The target is a DNA alkylation repair protein from Gilliamella, possibly a single domain of it.

Target sequence: MREKIRKELEIIAEENYRIFAAKLIPNIDNFLGVRLPKLRKIAKKIVQLDYEYYLAMDNHLYFEEVMLQGMIIGEIKLPWTERSRYVKQFISKIDNWSVC

Starting nanobody, numbered sequentially along the chain rather than by an antibody scheme: QVQLVESGGGSVQAGGSLRLSCAASGKIDSKYSMGWFRQAPGKEREGVAALSTYDGSTYYADSVKGRFTVSLDNAKNTVYLQMNSLKPEDTALYYCAADLIVLFFSLKADDYDYWGQGTQVTVSA

Co-folded model of the target and the binder:
């Protein structure tokens, strides 16, 4: 799953958008340049397929992969108790990314 | 936004052929997936064929394999469905649909974001 999603991101990335958006986001690393509507579409597909499997994996190669995790958590319709587990996992991944 | 317009529907006798066209208007990035769907009266809408505009990959429903061919003309932003050896059970309203991503395409209608109005295909016994 992760490898196919990573390839999708690489295919639909736009160099002109990458250059533009990178100027607006301080300290951004490994930004591909995928526009938000396309990222939301991928996030919705992951929610339909297997969001638990995707969120359990290490998806830190591209900035968009971190964004997808946040979008997925926002898209899933779960009670707060279950959603909070994913939020805690996500915050832990972001903290590790920031330290690196 | 993309707008999809189907054409080429009509009436034909069993064993005949038709070619459907789906013209895309508005701004389409060069990388999207296209699907053909059909709905017969009293039945659920079913996926017929899909095509990735990235690498030309195609996928067909078992009921149409070997008879139908999906193809793309990038210059015209037009997707075709060539339907050969038509049967009465192919009678349906045919829809063109588009998905914004290219590697996760399917024959599931819920996966598609943009839809045409449909074109009628009628196959007489």

All structures here are models, and the effects on binding are estimates that no experiment has tested.

## I101G

The binder's I101, in the CDR3 loop, nestles against target residues E8, K41, I42 and K45. What happens when I101G removes its side chain?

Predicted binding is reduced, and the starting design stays. The variant cannot be placed reliably on the target, so its contacts are unknown. Glycine probably leaves a gap and loosens the loop.

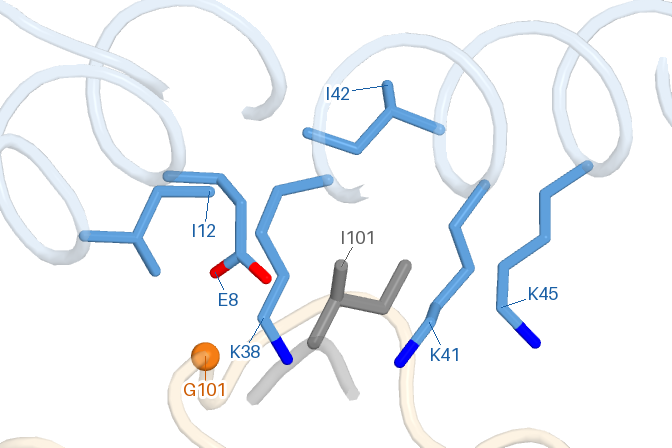
I101G, with the old side chain in gray, the new residue in orange and target residues including E8, K41, I42 and K45 in blue. In every panel, a dashed line is a polar contact in that particular model; the text goes by what most predictions agree on, which may be fewer bonds.

## L100D

Next door in CDR3, L100 only grazes target K41. How does L100D, which trades a hydrophobic side chain for an acid, fare?

It scores far above the starting design and is carried forward. D100 rests against target K38, and an acid plausibly suits this lysine-rich surface. Other contacts shift too: binder F104 and K108 gain hydrogen bonds to target E8 and Q48, respectively, while binder L103 lets go of target K4.

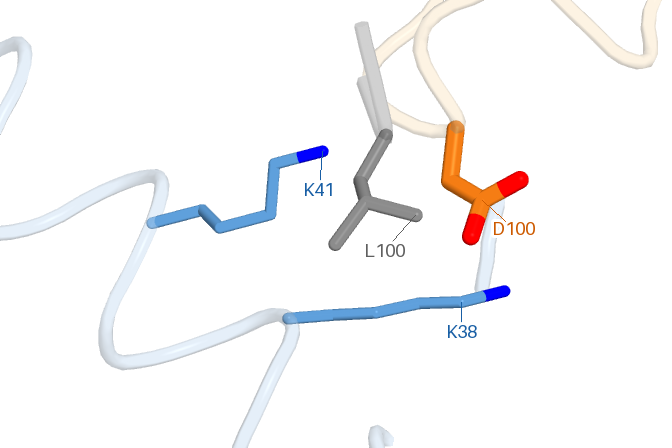
L100D beside target K38 and K41.

## M34V

M34, in the binder's CDR1, has no lasting contact with the target. Does the shorter, branched side chain of M34V make a difference?

Predicted binding is essentially unchanged, and methionine stays. Valine also makes no consistent contact, which probably explains the indifference.

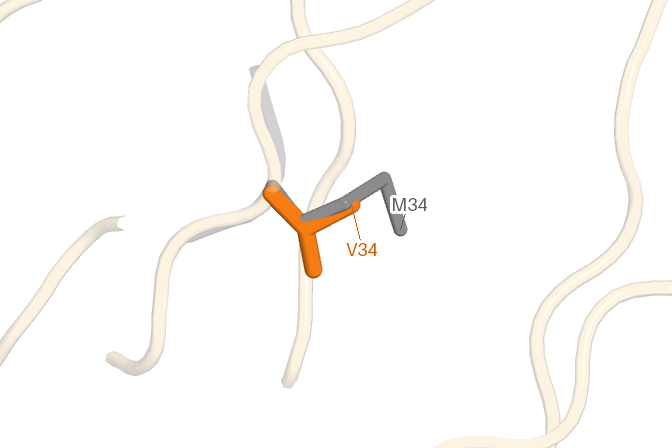
M34V, with no target residue near enough to show.

## V102H

In CDR3, V102 forms a backbone hydrogen bond to target E8. What comes of adding a polar ring with V102H?

The variant scores far below the best design so far. H102 keeps the backbone bond, adds another hydrogen bond to E8 and touches target I11. However, binder F104 loses its backbone bonds to target E8 and K45, suggesting that the larger residue displaces the loop.

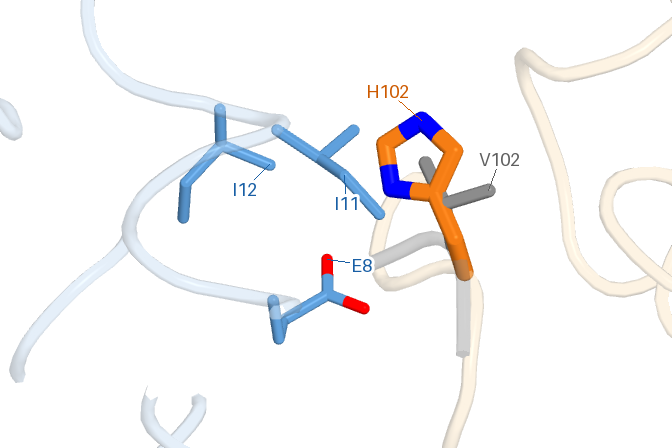
V102H near target E8, I11 and I12.

## V102F

V102F offers a nonpolar ring in place of the same valine, whose backbone bonds to target E8. How does the interface respond?

This substitution is predicted to impair binding, so valine remains. F102 lies against target E8, I11 and I12, but binder F104 again loses both backbone bonds, and binder L103 leaves target I11. Since both rings disturb F104, bulk is the likely problem.

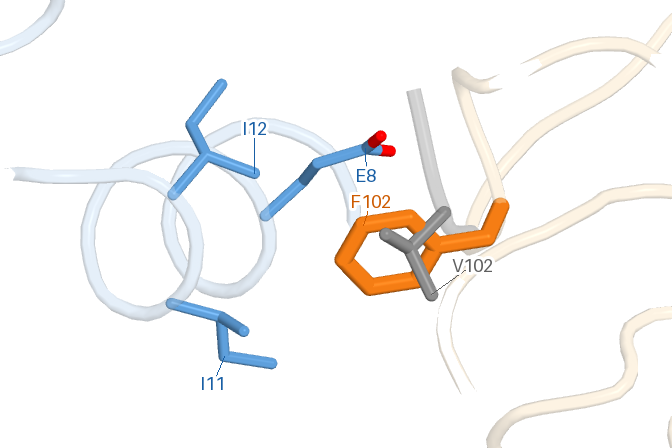
V102F near target E8, I11 and I12.

## L103M + D113R

In CDR3, L103 touches target K7 and I11 and bonds through its backbone to E8, while D113 forms a salt bridge with target K41. What does L103M + D113R do?

The pair is predicted to bind worse and is dropped. M103 keeps leucine's contacts and also reaches target K4, whereas R113 loses the salt bridge. Putting a positive charge near lysine is a plausible cause, though the two effects cannot be separated.

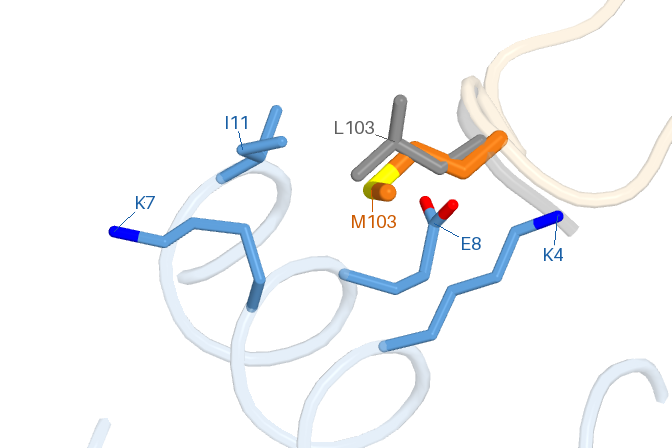
L103M among target K4, K7, E8 and I11.

## Y54F + I101V

Y54, in CDR2, lies against target K7 and I11 and hydrogen-bonds to K7. Binder I101 contacts target E8, K41, I42 and K45. What follows when Y54F + I101V trims a hydroxyl from one and a methyl from the other?

Predicted binding is reduced, and neither is kept. F54 lacks the hydrogen bond, and V101 no longer reaches I42. Either loss, or both, could be responsible.

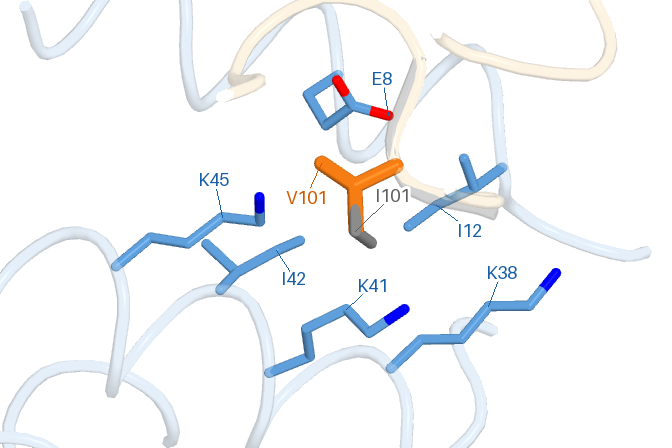
I101V with target residues including E8, K41, I42 and K45.

## F104I

The CDR3 residue F104 sits against target K45, I46 and L49, with backbone bonds to E8 and K45. How does the aliphatic replacement F104I compare?

It scores about level with the best design so far, which keeps its phenylalanine. I104 retains both backbone bonds and settles against target K4, I5, E8 and K45. A sizeable hydrophobic group seems to be enough here, with or without a ring.

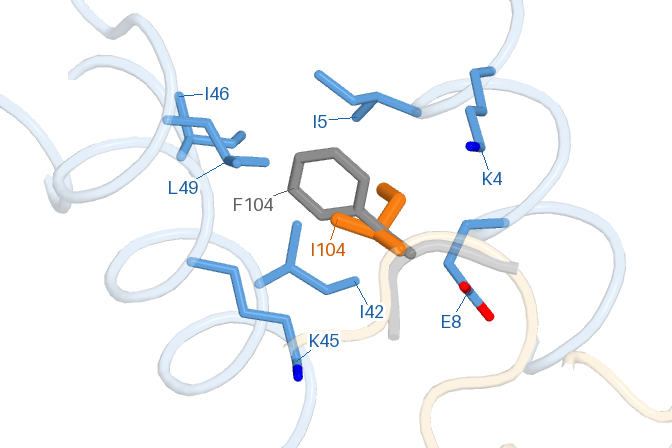
F104I with target residues including K4, I5, K45, I46 and L49.

## Y54T

Binder Y54 covers target K7 and I11 and hydrogen-bonds to K7. What is the effect of Y54T, which carries a hydroxyl on a much shorter side chain?

Predicted binding is greatly reduced, so tyrosine stays. T54 still touches I11 but loses K7 entirely. Threonine probably lacks both the reach for the hydrogen bond and a broad face for the lysine's hydrocarbon chain to lie on.

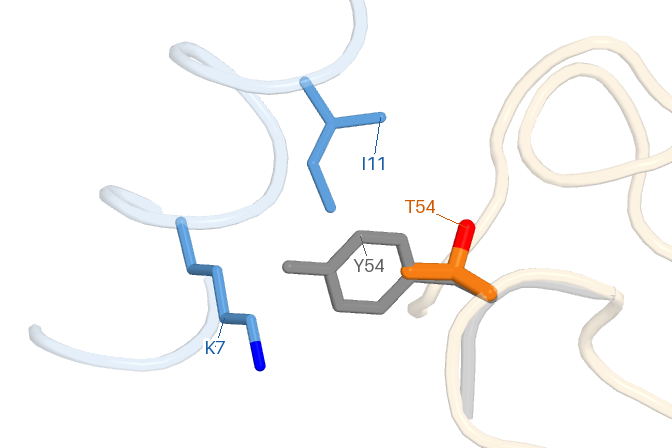
Y54T beside target K7 and I11.

## F104H

Binder F104 meets target K45, I46 and L49 and has backbone bonds to E8 and K45. What if F104H makes its ring smaller and polar?

The variant is predicted to bind worse and is set aside. H104 gives up those contacts and merely brushes target K4. Together with the tolerated isoleucine, this suggests that hydrophobicity matters more here than aromatic shape.

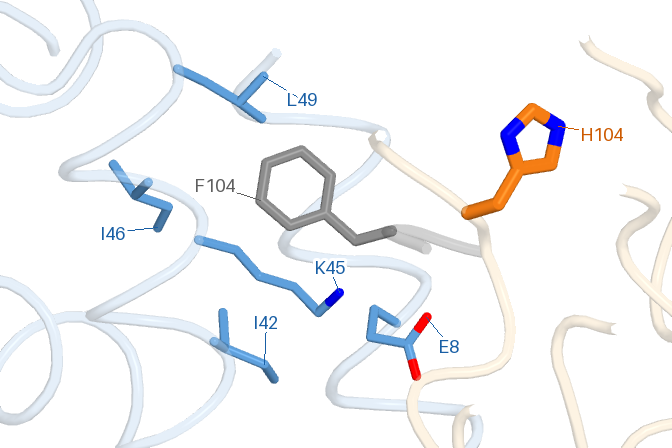
F104H with target E8, I42, K45, I46 and L49.

## D99E + F105P

In CDR3, D99 forms salt bridges with target K41 and K45, and F105 has only glancing contact with K45. Where does D99E + F105P, a longer acid plus a proline, leave the design?

Predicted binding is improved, and both substitutions are carried forward. E99 keeps both bridges, P105 has no persistent target contact, and binder L103 regains its backbone bond to target K4. Glutamate's reach or proline's rigidity may seat the loop better, but neither is tested alone.

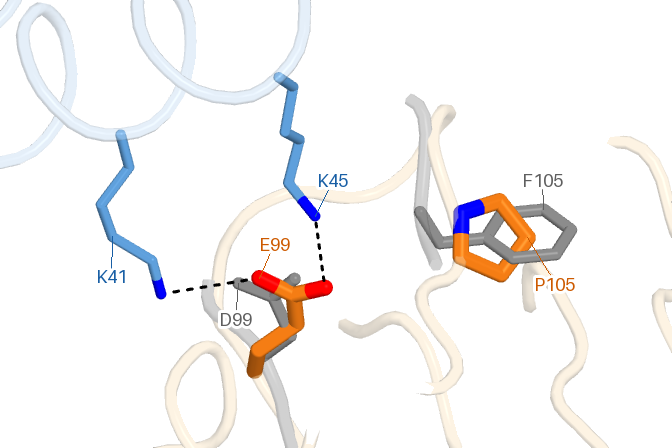
D99E + F105P with target K41 and K45.

## S30D + E99G

S30, in CDR1, skims target I11, while the binder's new E99 pairs with target K41 and K45. What happens when S30D + E99G adds an acid in one loop and removes one from another?

This variant scores below the best design so far. D30 still hardly meets I11, and G99 loses both bridges, although binder D100 picks up K41. The missing bridges or a more flexible loop may be the cause, though D30 could contribute.

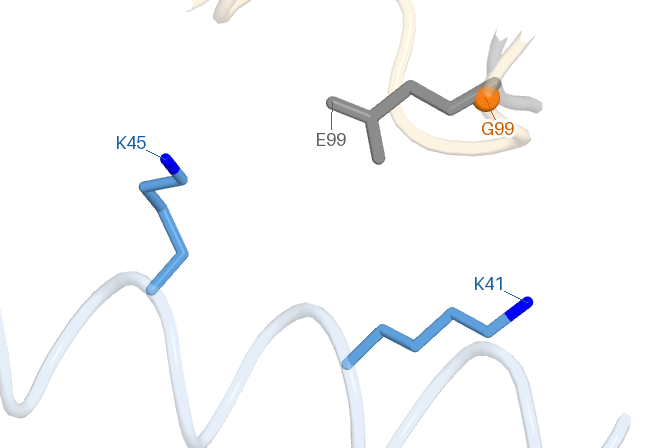
E99G near target K41 and K45.

## L103T + S106D

Binder L103 now spans target K4, K7, E8 and I11, with backbone bonds to K4 and E8. Farther along CDR3, S106 just reaches target K45. How does L103T + S106D fare?

It is predicted to impair binding and is not adopted. T103 gains a hydrogen bond to E8 and D106 a salt bridge with K45, but threonine leaves K7 and I11, and binder Y54 loses its hydrogen bond to K7. The new polar contacts may not repay the lost nonpolar packing.

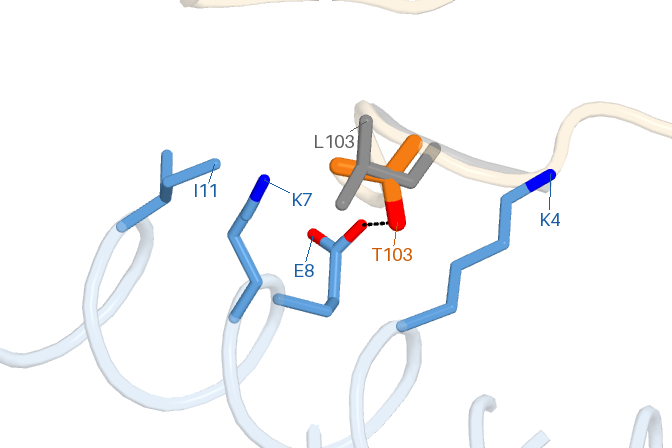
L103T among target K4, K7, E8 and I11.

## D111P

D111, in CDR3, has a backbone hydrogen bond to target K41 and a salt bridge with K45. What results when D111P exchanges the acid for a rigid ring?

The variant is predicted to bind better and becomes the best design so far. P111 keeps the backbone bond without the salt bridge, and binder D100 replaces E99 as a partner of target K41. Proline may hold the loop in a useful shape, while E99 still pairs with target K45.

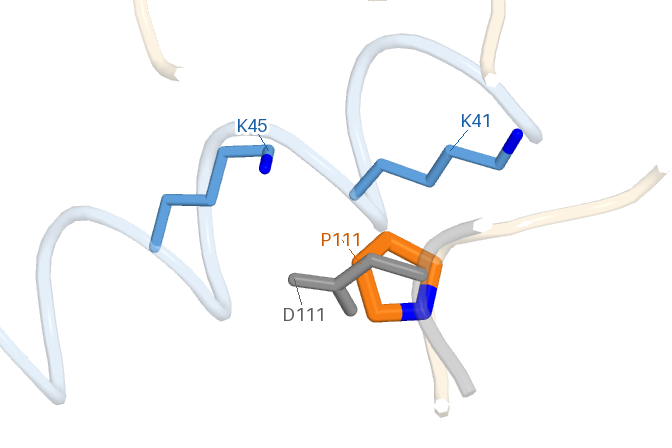
D111P beside target K41 and K45.

## S106K

Binder S106 makes only faint contact with target K45. Does it matter if S106K puts a long, positive side chain there?

The variant scores far below the best design so far. K106 only grazes target K45 and L49, so the contacts do not explain the drop. Repulsion from the target's lysines is one possibility.

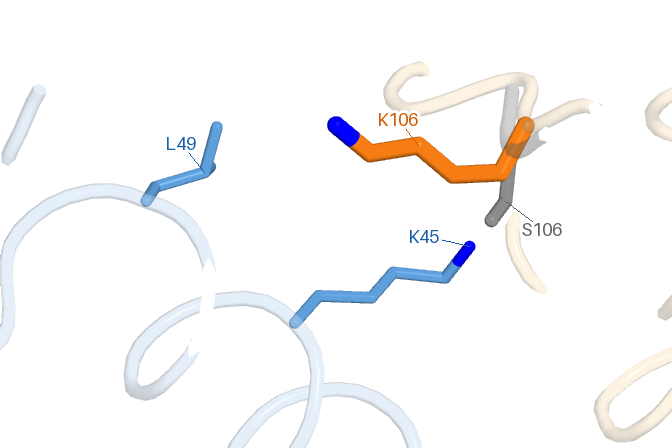
S106K near target K45 and L49.

## Y54I + V102K

Binder Y54 rests on target K7 and I11, and binder V102 now touches I11 as well as bonding through its backbone to target E8. What does Y54I + V102K bring?

Predicted binding is sharply reduced, and both are discarded. I54 loses K7, as threonine does, while K102 keeps valine's contacts. Binder D55 gains a salt bridge with target K4, but binder D100 and I101 slip off target K38. The missing ring and the added bulk and charge are all plausible contributors.

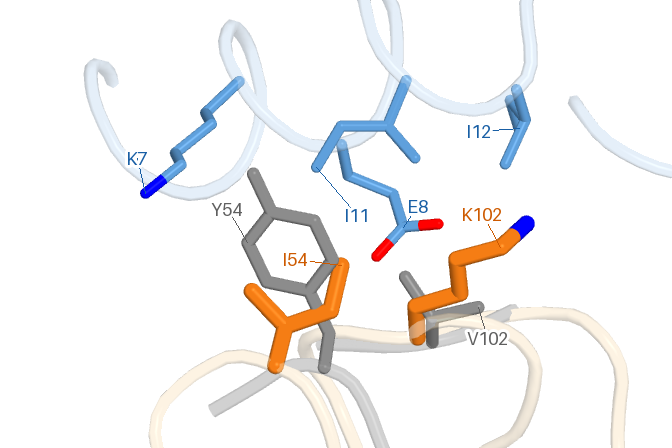
Y54I + V102K with target K7, E8, I11 and I12.

## D110G + D113G

Toward the end of CDR3, D110 forms a salt bridge with target K44, and D113 another with target K41. How does the design respond to D110G + D113G?

It is predicted to bind worse, so both aspartates stay. Neither glycine holds a contact with the target, and binder I101 and V102 lose touch with target K38 and I11, respectively. Lost charge pairing and a looser backbone could both contribute.

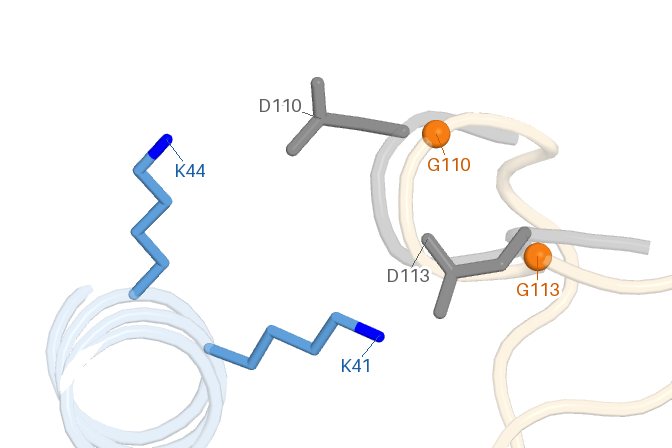
D110G + D113G near target K41 and K44.

## What the predictions favor

The best design overall carries D99E + L100D + F105P + D111P. It is predicted to bind far better than the starting nanobody, and its interface is modeled with confidence.

Final sequence: QVQLVESGGGSVQAGGSLRLSCAASGKIDSKYSMGWFRQAPGKEREGVAALSTYDGSTYYADSVKGRFTVSLDNAKNTVYLQMNSLKPEDTALYYCAAEDIVLFPSLKADPYDYWGQGTQVTVSA

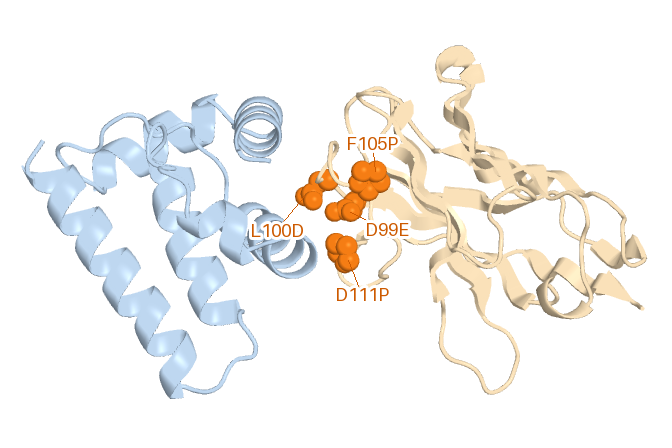
The final complex, with the target in pale blue, the binder in pale orange and the side chains that differ from the start as orange spheres.

Against these lysine-rich helices, the predictions favor a hydrophobic stretch of CDR3 flanked by acids. In the binder, that means isoleucine at 101, a compact valine at 102, leucine at 103 and phenylalanine or isoleucine at 104, with backbone hydrogen bonds to target K4, E8 and K45. Tyrosine at binder position 54 covers target K7 and I11.

Acids at binder positions 99, 100, 110 and 113 pair with target K41, K44 and K45. Proline is favored at binder position 111, and is accommodated at 105 in combination with D99E.

The predictions disfavor rings at binder position 102, glycine at 101, histidine at 104 and a short side chain at 54. Every variant that adds a lysine or arginine also scores lower, although only S106K tests this alone. A new contact appears to be worth little if it costs the loop its existing fit.